Nanobody design against a DUF4258 domain-containing protein

The target is a DUF4258 domain-containing protein from the Terrabacteria group.

Target sequence: MSEGPDYAELRRIFEAKQYVLTAHASSRAIERDIDDFEIEEAVLAGSVIEDYPDDKYSPSCLILGRTRRGRILHVHLCYPPTVKVITVYEPSPDEWESDLKTRKS

Starting nanobody, numbered sequentially rather than by an antibody scheme: QVQLAETGGGLVQPGGARTLSCAASESLSDLYAMGWYRQAPGKPRELVAEILNNGLINYGDSLKGRFTISRDNAANTVNLQMNNLAPEDTALYYCNAFHLTEGGDYQYWGQGTQVTVSS

Folding the sequences together gives this model.
Amino acid sequence: MSEGPDYAELRRIFEAKQYVLTAHASSRAIERDIDDFEIEEAVLAGSVIEDYPDDKYSPSCLILGRTRRGRILHVHLCYPPTVKVITVYEPSPDEWESDLKTRKS
Amino acid sequence: QVQLAETGGGLVQPGGARTLSCAASESLSDLYAMGWYRQAPGKPRELVAEILNNGLINYGDSLKGRFTISRDNAANTVNLQMNNLAPEDTALYYCNAFHLTEGGDYQYWGQGTQVTVSS
């Protein structure tokens, strides 16, 4: 049975700066003026809100986190064998309930 | 190599609606994600919407909930429903597909379809 990525291990990898931003994620971050350190802050202070254990390339998860400046980010990333950040965005109230972790139906 | 073909562009009145469609040369299930981008004159290309194989949907920041992306697996298309269109939505709209592999990520682009919202 598949499980989503191990968040404790993801935290260690992020603390060591051993993750990869995909070109896709880098483009999204630039569009939204999101710095690499904001992504790290959100991942390290955040929590997994969705798991995708059967994702096409590698198990992946969606993390909700708040940056030091107060931005709320969703960070989508996968592991193993390498922690790759797939995308990052500020969740929209049009798609997410007020807790920003429950999808609107 | 993924080939993408956009349809549905054209002239539309303010407040109107339009659906863009993108056909892919590969099964949608083989792609990590598909989406729509747009580029207005003198502006950089920006994300409009993307839908991942795992069901995650991501919209661009400027859309105010007016646009909806969906997959039609039977037609092998990804569709963008645009509502309450305004002159600032005038742009060339591109379909995009995304593959993710251990060696890297790869993107494929259509030729674009023009949407023009008259004043």
């Amino acid at each position: 049975m598949s499980e989503g990525p191990d968040y404790a291990e993801l935290r260690r990898i992020f603390e060591a700066k051993q993750y990869v931003l995909t070109a896709h994620a880098s483009s999204r971050a630039i569009e939204r003026d999101i710095d690499d350190f904001e992504i790290e802050e959100a991942v390290l202070a955040g929590s997994v809100i969705e798991d995708y254990p059967d994702d096409k390339y590698s198990p992946s998860c969606l993390i909700l986190g708040r940056t030091r400046r107060g931005r709320i980010l969703h960070v989508h990333l996968c592991y193993p064998p390498t922690v790759k950040v797939i995308t990052v965005y500020e969740p929209s109230p049009d798609e997410w309930e007020s807790d920003l972790k429950t999808r609107k139906s | 190599q993924v080939q993408l073909a956009e349809t549905g562009g054209g002239l539309v009145q303010p407040g109107g609606a339009r659906t863009l469609s993108c056909a892919a040369s590969e099964s949608l299930s083989d792609l990590y994600a598909m989406g729509w981008y747009r580029q207005a004159p003198g502006k950089p290309r920006e994300l409009v919407a993307e839908i991942l194989n795992n069901g995650l949907i991501n919209y661009g920041d400027s859309l105010k909930g007016r646009f909806t992306i969906s997959r039609d697996n039977a037609a092998n298309t990804v569709n963008l429903q645009m509502n309450n269109l305004a002159p600032e939505d005038t742009a060339l709209y591109y379909c995009n597909a995304f593959h993710l592999t251990e060696g890297g990520d790869y993107q494929y682009w259509g030729q674009g379809t023009q949407v023009t919202v008259s004043s």

All structures and effects described here are computed, and none has been measured by experiment.

The first variant is Y59F, in the binder's CDR2. Y59 lies against target E95, and its backbone hydrogen-bonds to target R32. The model expects binding to hold about level. F59 only grazes E95, and the backbone bond and some nearby packing disappear, so these contacts seem dispensable here. The starting design remains the incumbent.

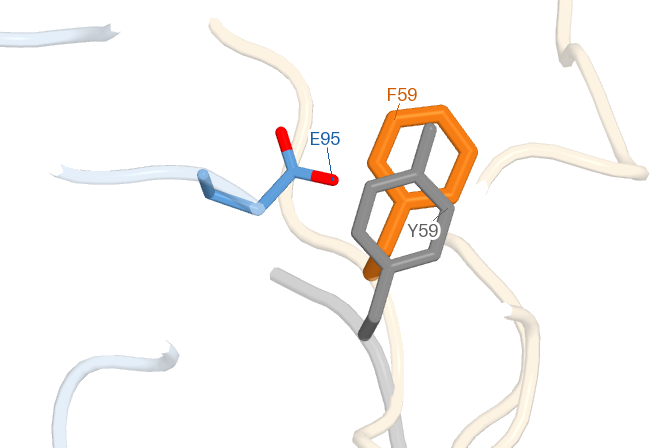
Y59F beside target E95, with the old side chain in gray, the new one in orange and target residues in blue. Each close-up shows one of several predicted models, with close polar atoms joined by dashes; the text goes by what most predictions agree on, which may be fewer bonds.

N54H+N58D changes two CDR2 residues. N54 packs against target Y52 and D55 and hydrogen-bonds to the latter, while N58 rests on target Y89. The pair leaves the predicted hold on the target tighter than the incumbent's. H54 and D58 keep that packing, and D58 adds salt bridges to target R28 and R32. Binder G55 and L56 pick up target R103 and W96, respectively, though some CDR1 and CDR3 contacts lapse. An acid suits the helix's arginines, but neither mutation can be credited alone. This variant becomes the incumbent.

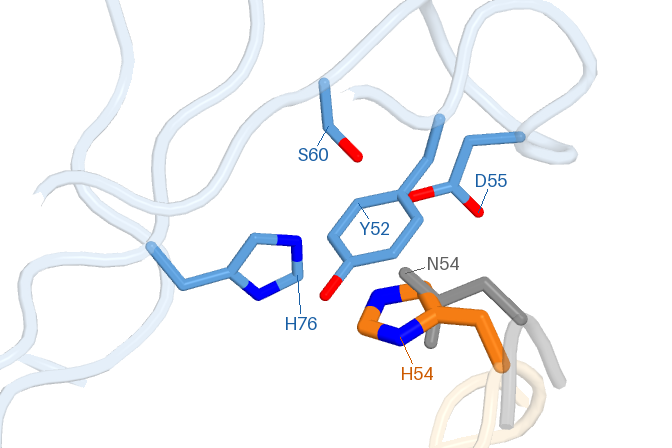
N54H with target Y52, D55, S60 and H76.

F98N replaces a CDR3 ring that sits against target H24. Compared with the incumbent, this binder shows a predicted loss of affinity. N98 still touches H24, but a small amide probably covers the histidine less well than an aromatic face does. F98 stays.

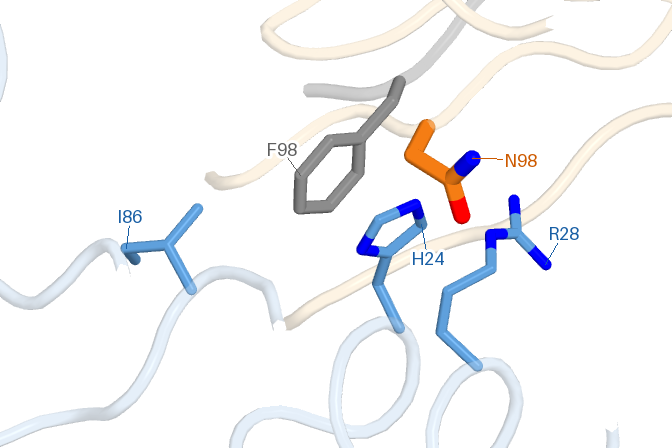
F98N with target H24, R28 and I86.

L56N alters the CDR2 leucine nestled against target L62, H76 and W96. The model expects binding to fall. N56 gives up those partners, touching target Y89 and hydrogen-bonding to it and to target R103. The new polar bonds apparently do not repay the loss of nonpolar packing, and the leucine is kept.

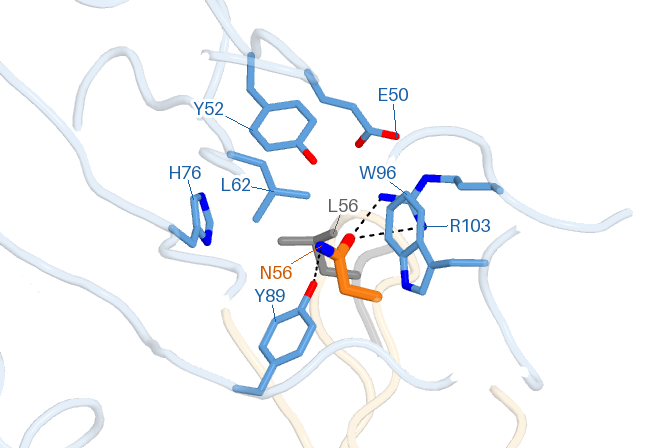
L56N with target Y52, L62, H76, Y89, W96 and R103.

N53I changes a CDR2 residue that only brushes target D55 and K56. It leaves the modelled hold tighter than the incumbent's. I53 has just a faint contact with D55, so the contacts do not explain the gain. The mutation is carried forward.

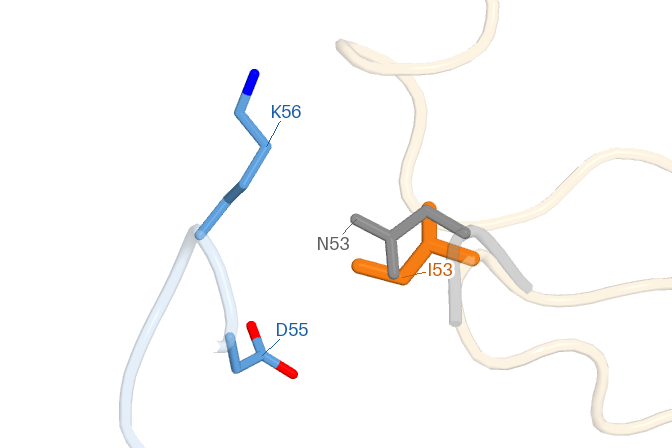
N53I with target D55 and K56.

E102A shortens a CDR3 side chain that, in the incumbent, scarcely reaches target Y57. The binder shows essentially no change in predicted affinity. A102 is just as peripheral, which suggests that the glutamate contributes little. The incumbent stands.

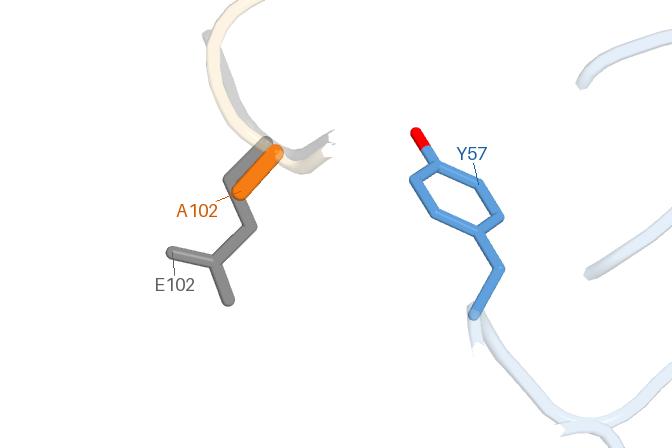
E102A beside target Y57.

D105E lengthens a CDR3 acid that packs against target T22 and A23 and hydrogen-bonds to the backbone of target A23 and H24. The model expects binding to rise. E105 keeps the same contacts, and binder S29 gains a hydrogen bond to target K56. A carboxylate suits the exposed backbone amides at the start of a helix, and the longer chain may reach them more comfortably, although the contacts do not establish this. E105 joins the incumbent.

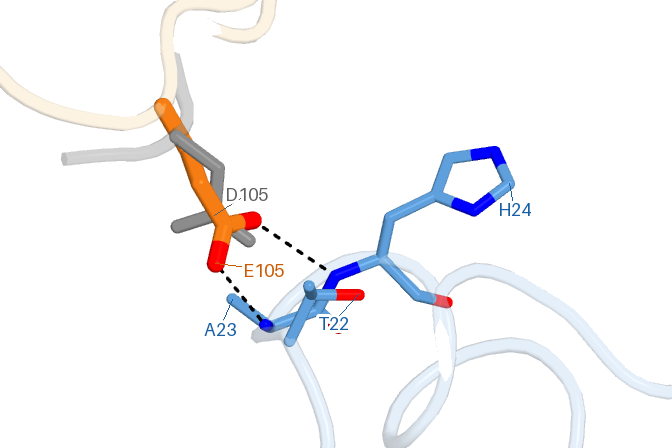
D105E with target T22, A23 and H24.

H54L replaces the CDR2 histidine, which now lies against target Y52 and D55, hydrogen-bonds to D55 and bonds through its backbone to target R103. The predicted hold is looser than the incumbent's. L54 retains Y52 and R103 but loses D55, and binder S29 loses its new bond to target K56. The position likely needs a polar group for the aspartate, so H54 stays.

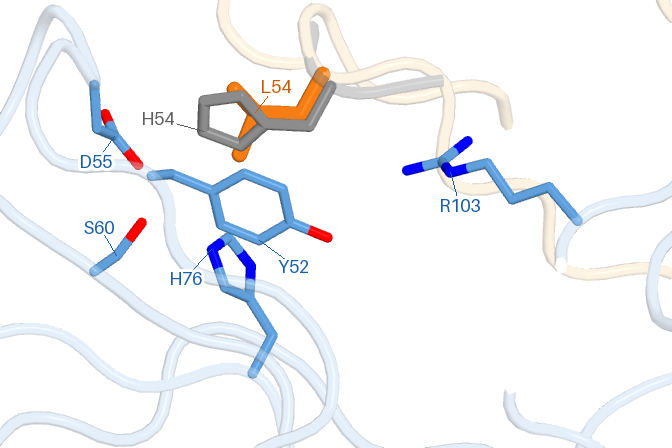
H54L with target Y52, D55, S60, H76 and R103.

Y32N removes a CDR1 ring that packs against target D55, Y57, H76 and I86, with hydrogen bonds to D55 and H76. Against the incumbent, the binder shows a computed loss of affinity. N32 makes no lasting contact, and binder S29 lets go of target K56. Asparagine is probably too short to span this site, and extra packing elsewhere does not compensate. The mutation is dropped.

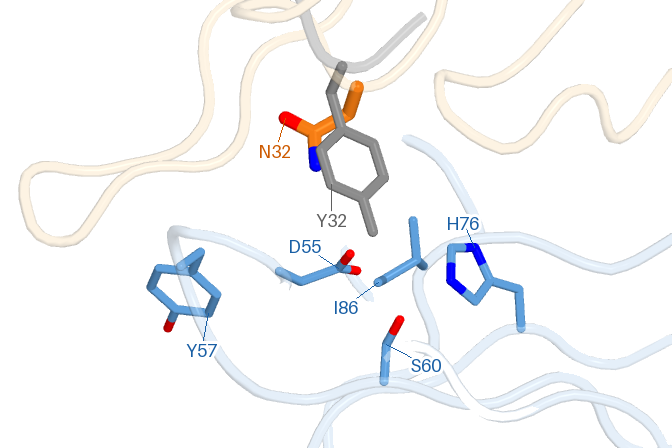
Y32N with target D55, Y57, S60, H76 and I86.

L100Y enlarges the CDR3 residue resting on target Y57 and I86. The model expects binding to fall. Y100 touches target T22 and Y57, hydrogen-bonds to target K84 and makes a backbone bond to Y57, but it leaves I86. The leucine's nonpolar fit may be worth more than the added bonds, and it is retained.

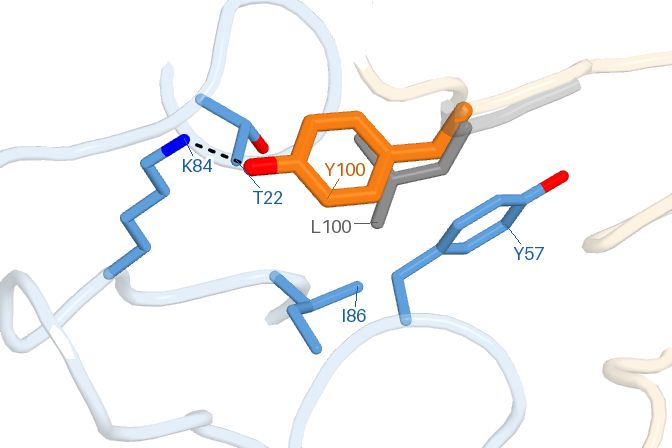
L100Y with target T22, Y57, K84 and I86.

E50P+L100F pairs another change at that leucine with one in CDR2, where binder E50 packs against and hydrogen-bonds to target H24 and forms a salt bridge with target R28. Together they leave the predicted hold far looser than the incumbent's. P50 has no stable contact, whereas F100 keeps target Y57 and I86 and adds T22. Losing the acid and putting proline in a strand are plausible causes, but the two mutations are not separated. Neither is kept.

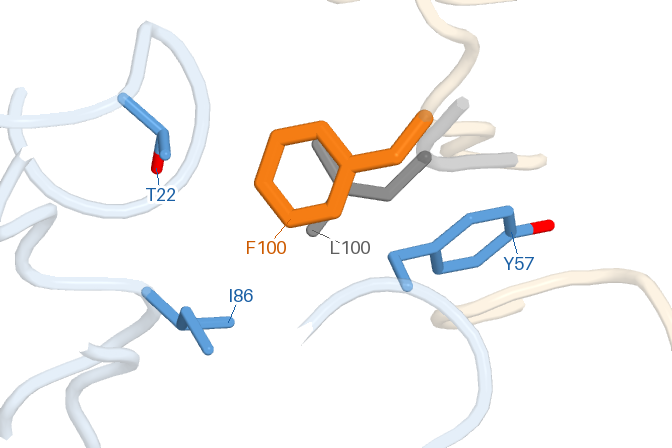
L100F with target T22, Y57 and I86.

Y32F removes only the hydroxyl from the CDR1 tyrosine, the group able to bond to target D55 and H76. The binder shows lower predicted affinity than the incumbent. F32 still packs against target H76 and I86, but loses both hydrogen bonds and the packing on D55 and Y57, while binder S29 releases target K56. The hydroxyl appears to help seat the loop, so Y32 stays.

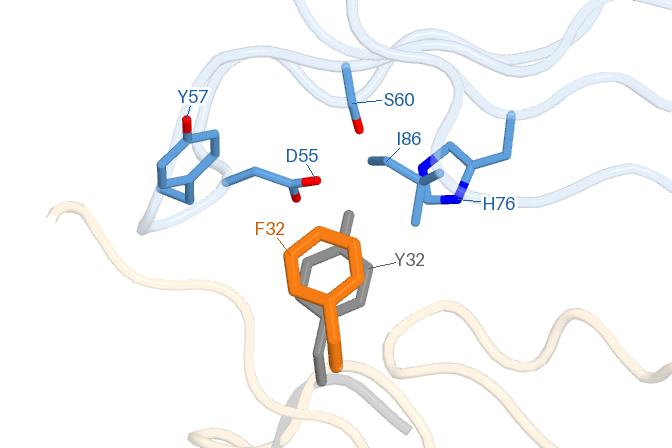
Y32F with target D55, Y57, S60, H76 and I86.

Q107E adds a charge to a CDR3 residue that just skims target H24. The model expects binding to stay about the same. E107 finds no consistent partner, and a few contacts elsewhere fade at no evident cost. The position seems marginal, and the incumbent is unchanged.

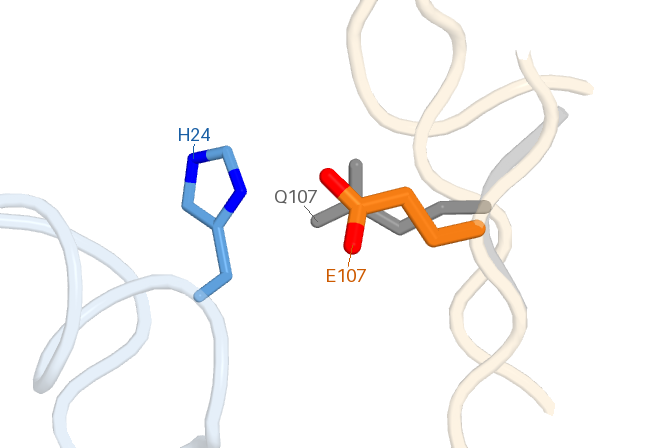
Q107E beside target H24.

Y32D puts an acid in place of the tyrosine lying across target D55, Y57, H76 and I86. It leaves the modelled hold looser than the incumbent's. D32 loses the ring's contacts and sits close to target D55, and the salt bridge from binder D30 to target K56 breaks. Charge repulsion probably adds to the cost of the missing ring. The tyrosine is kept.

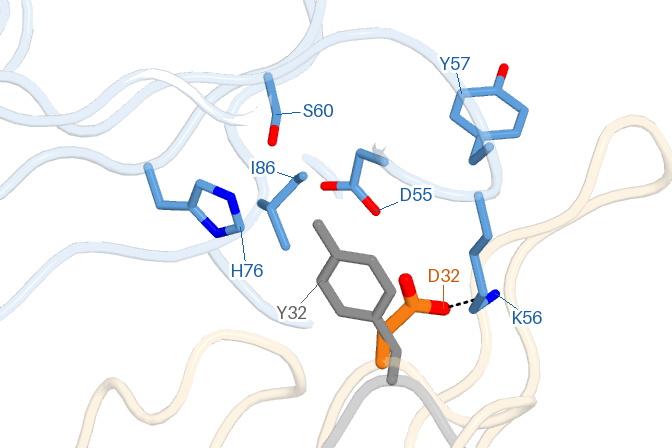
Y32D with target D55, K56, Y57, S60, H76 and I86.

L52N changes a CDR2 leucine in only glancing contact with target H76 and T87. Compared with the incumbent, the binder shows a predicted gain in affinity. N52 hardly meets H76, binder S29 loses a bond to target K56, and binder E50 loses its packing on target H24, so the contacts offer no explanation. This variant becomes the incumbent.

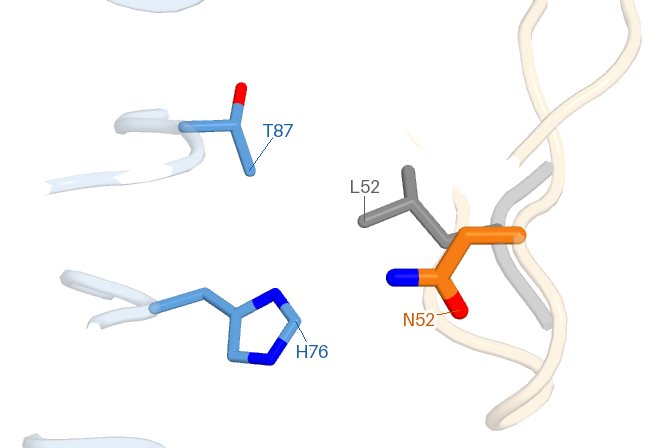
L52N with target H76 and T87.

E102N swaps the CDR3 acid at the fringe of target Y57 for an amide. The model expects binding to hold roughly steady. N102 remains barely in contact, and the result, like that for alanine, suggests that this charge is unimportant. E102 stays.

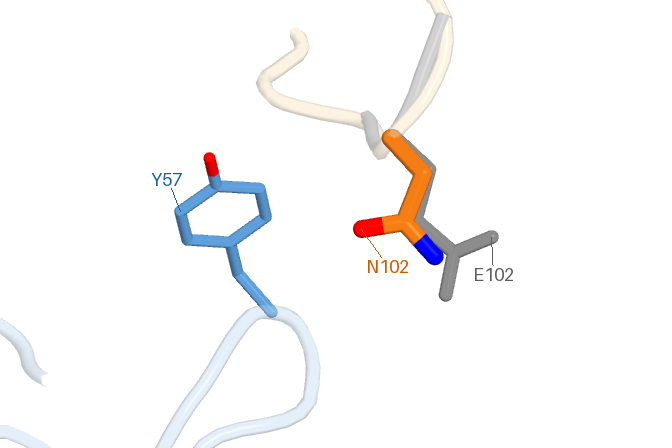
E102N beside target Y57.

D30N neutralizes the CDR1 residue that forms a salt bridge with target K56. It leaves the predicted hold about as it was. N30 hydrogen-bonds to the same lysine, so a neutral acceptor seems sufficient. The incumbent keeps D30.

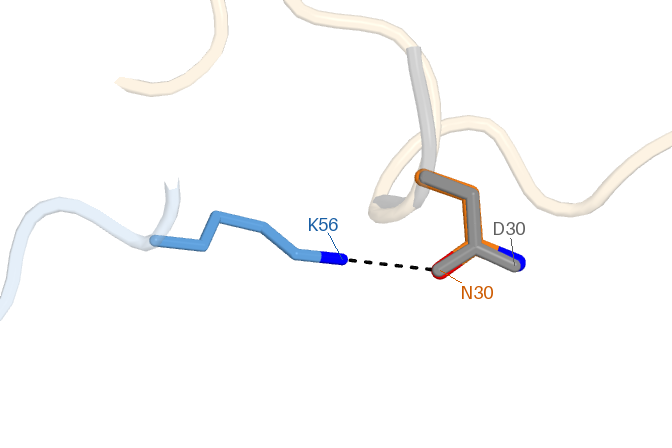
D30N beside target K56.

Y32R places a positive charge where the tyrosine hydrogen-bonds to target D55 and packs against it and target Y57, H76 and I86. The binder shows a computed loss of affinity relative to the incumbent. R32 of the binder forms a salt bridge with D55 and touches I86, but abandons Y57 and H76. A complementary charge apparently cannot replace the ring and hydroxyl together, and the mutation is not adopted.

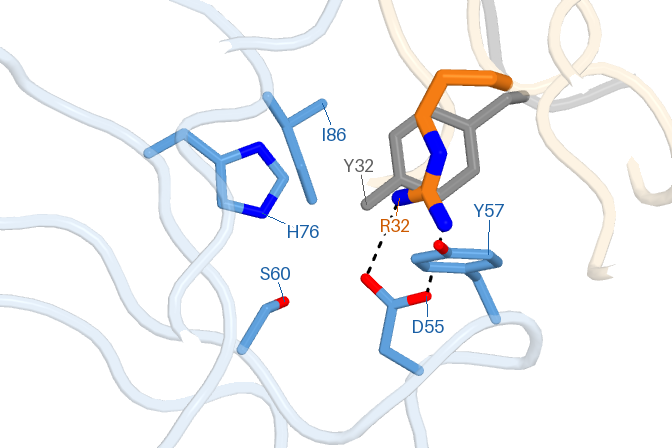
Y32R with target D55, Y57, S60, H76 and I86.

E50L replaces the binder's CDR2 glutamate, which hydrogen-bonds to target H24 and pairs with target R28. The model expects binding to fall. L50 only grazes H24, and binder framework residue Y37 loses its hydrogen bond to R28. As the proline variant hinted, the acid probably supports a polar network around this arginine. E50 is retained.

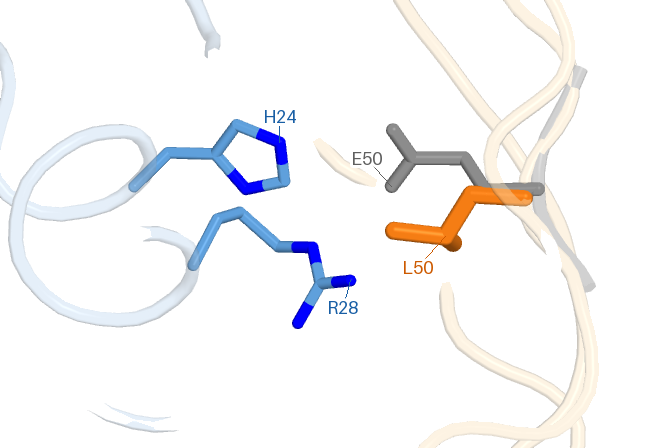
E50L with target H24 and R28.

The best design overall carries L52N+N53I+N54H+N58D+D105E. Its predicted binding is far stronger than that of the starting design, and its interface is modelled with confidence.

Final sequence: QVQLAETGGGLVQPGGARTLSCAASESLSDLYAMGWYRQAPGKPRELVAEINIHGLIDYGDSLKGRFTISRDNAANTVNLQMNNLAPEDTALYYCNAFHLTEGGEYQYWGQGTQVTVSS

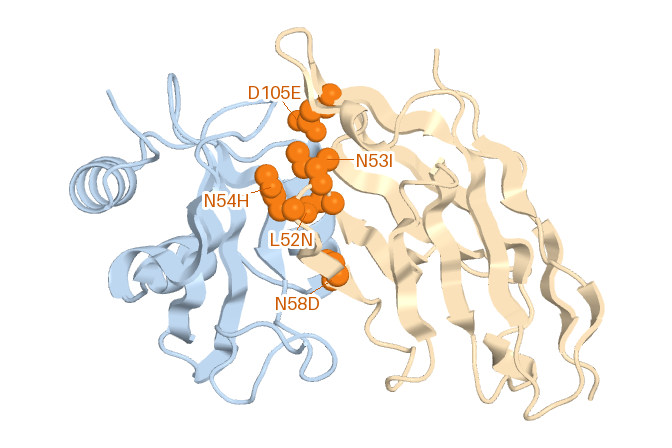
The whole final complex, with the target in pale blue, the binder in pale orange and side chains that differ from the start as orange spheres.

Against the target's helical patch, the predictions favor acids: binder E50 for H24 and R28, glutamate over aspartate at binder 105 for the backbone of A23 and H24, and D58 for R28 and R32, though D58 is tested only together with H54. They also prefer the ring of binder F98 to an amide against target H24.

Across the target's sheet and adjoining loop, they favor tyrosine at binder 32, with ring and hydroxyl serving target D55, Y57, H76 and I86, and histidine over leucine at binder 54 beside D55. Binder L56 suits the patch around target L62 and W96, and L100 suits target Y57 and I86. Binder N52 and I53 are preferred for reasons the contacts do not reveal, while positions 30, 59, 102 and 107 tolerate the mutations tried. The predictions argue against trading nonpolar packing for extra hydrogen bonds, removing the acid at binder 50, or replacing Y32, even with a residue whose charge complements target D55.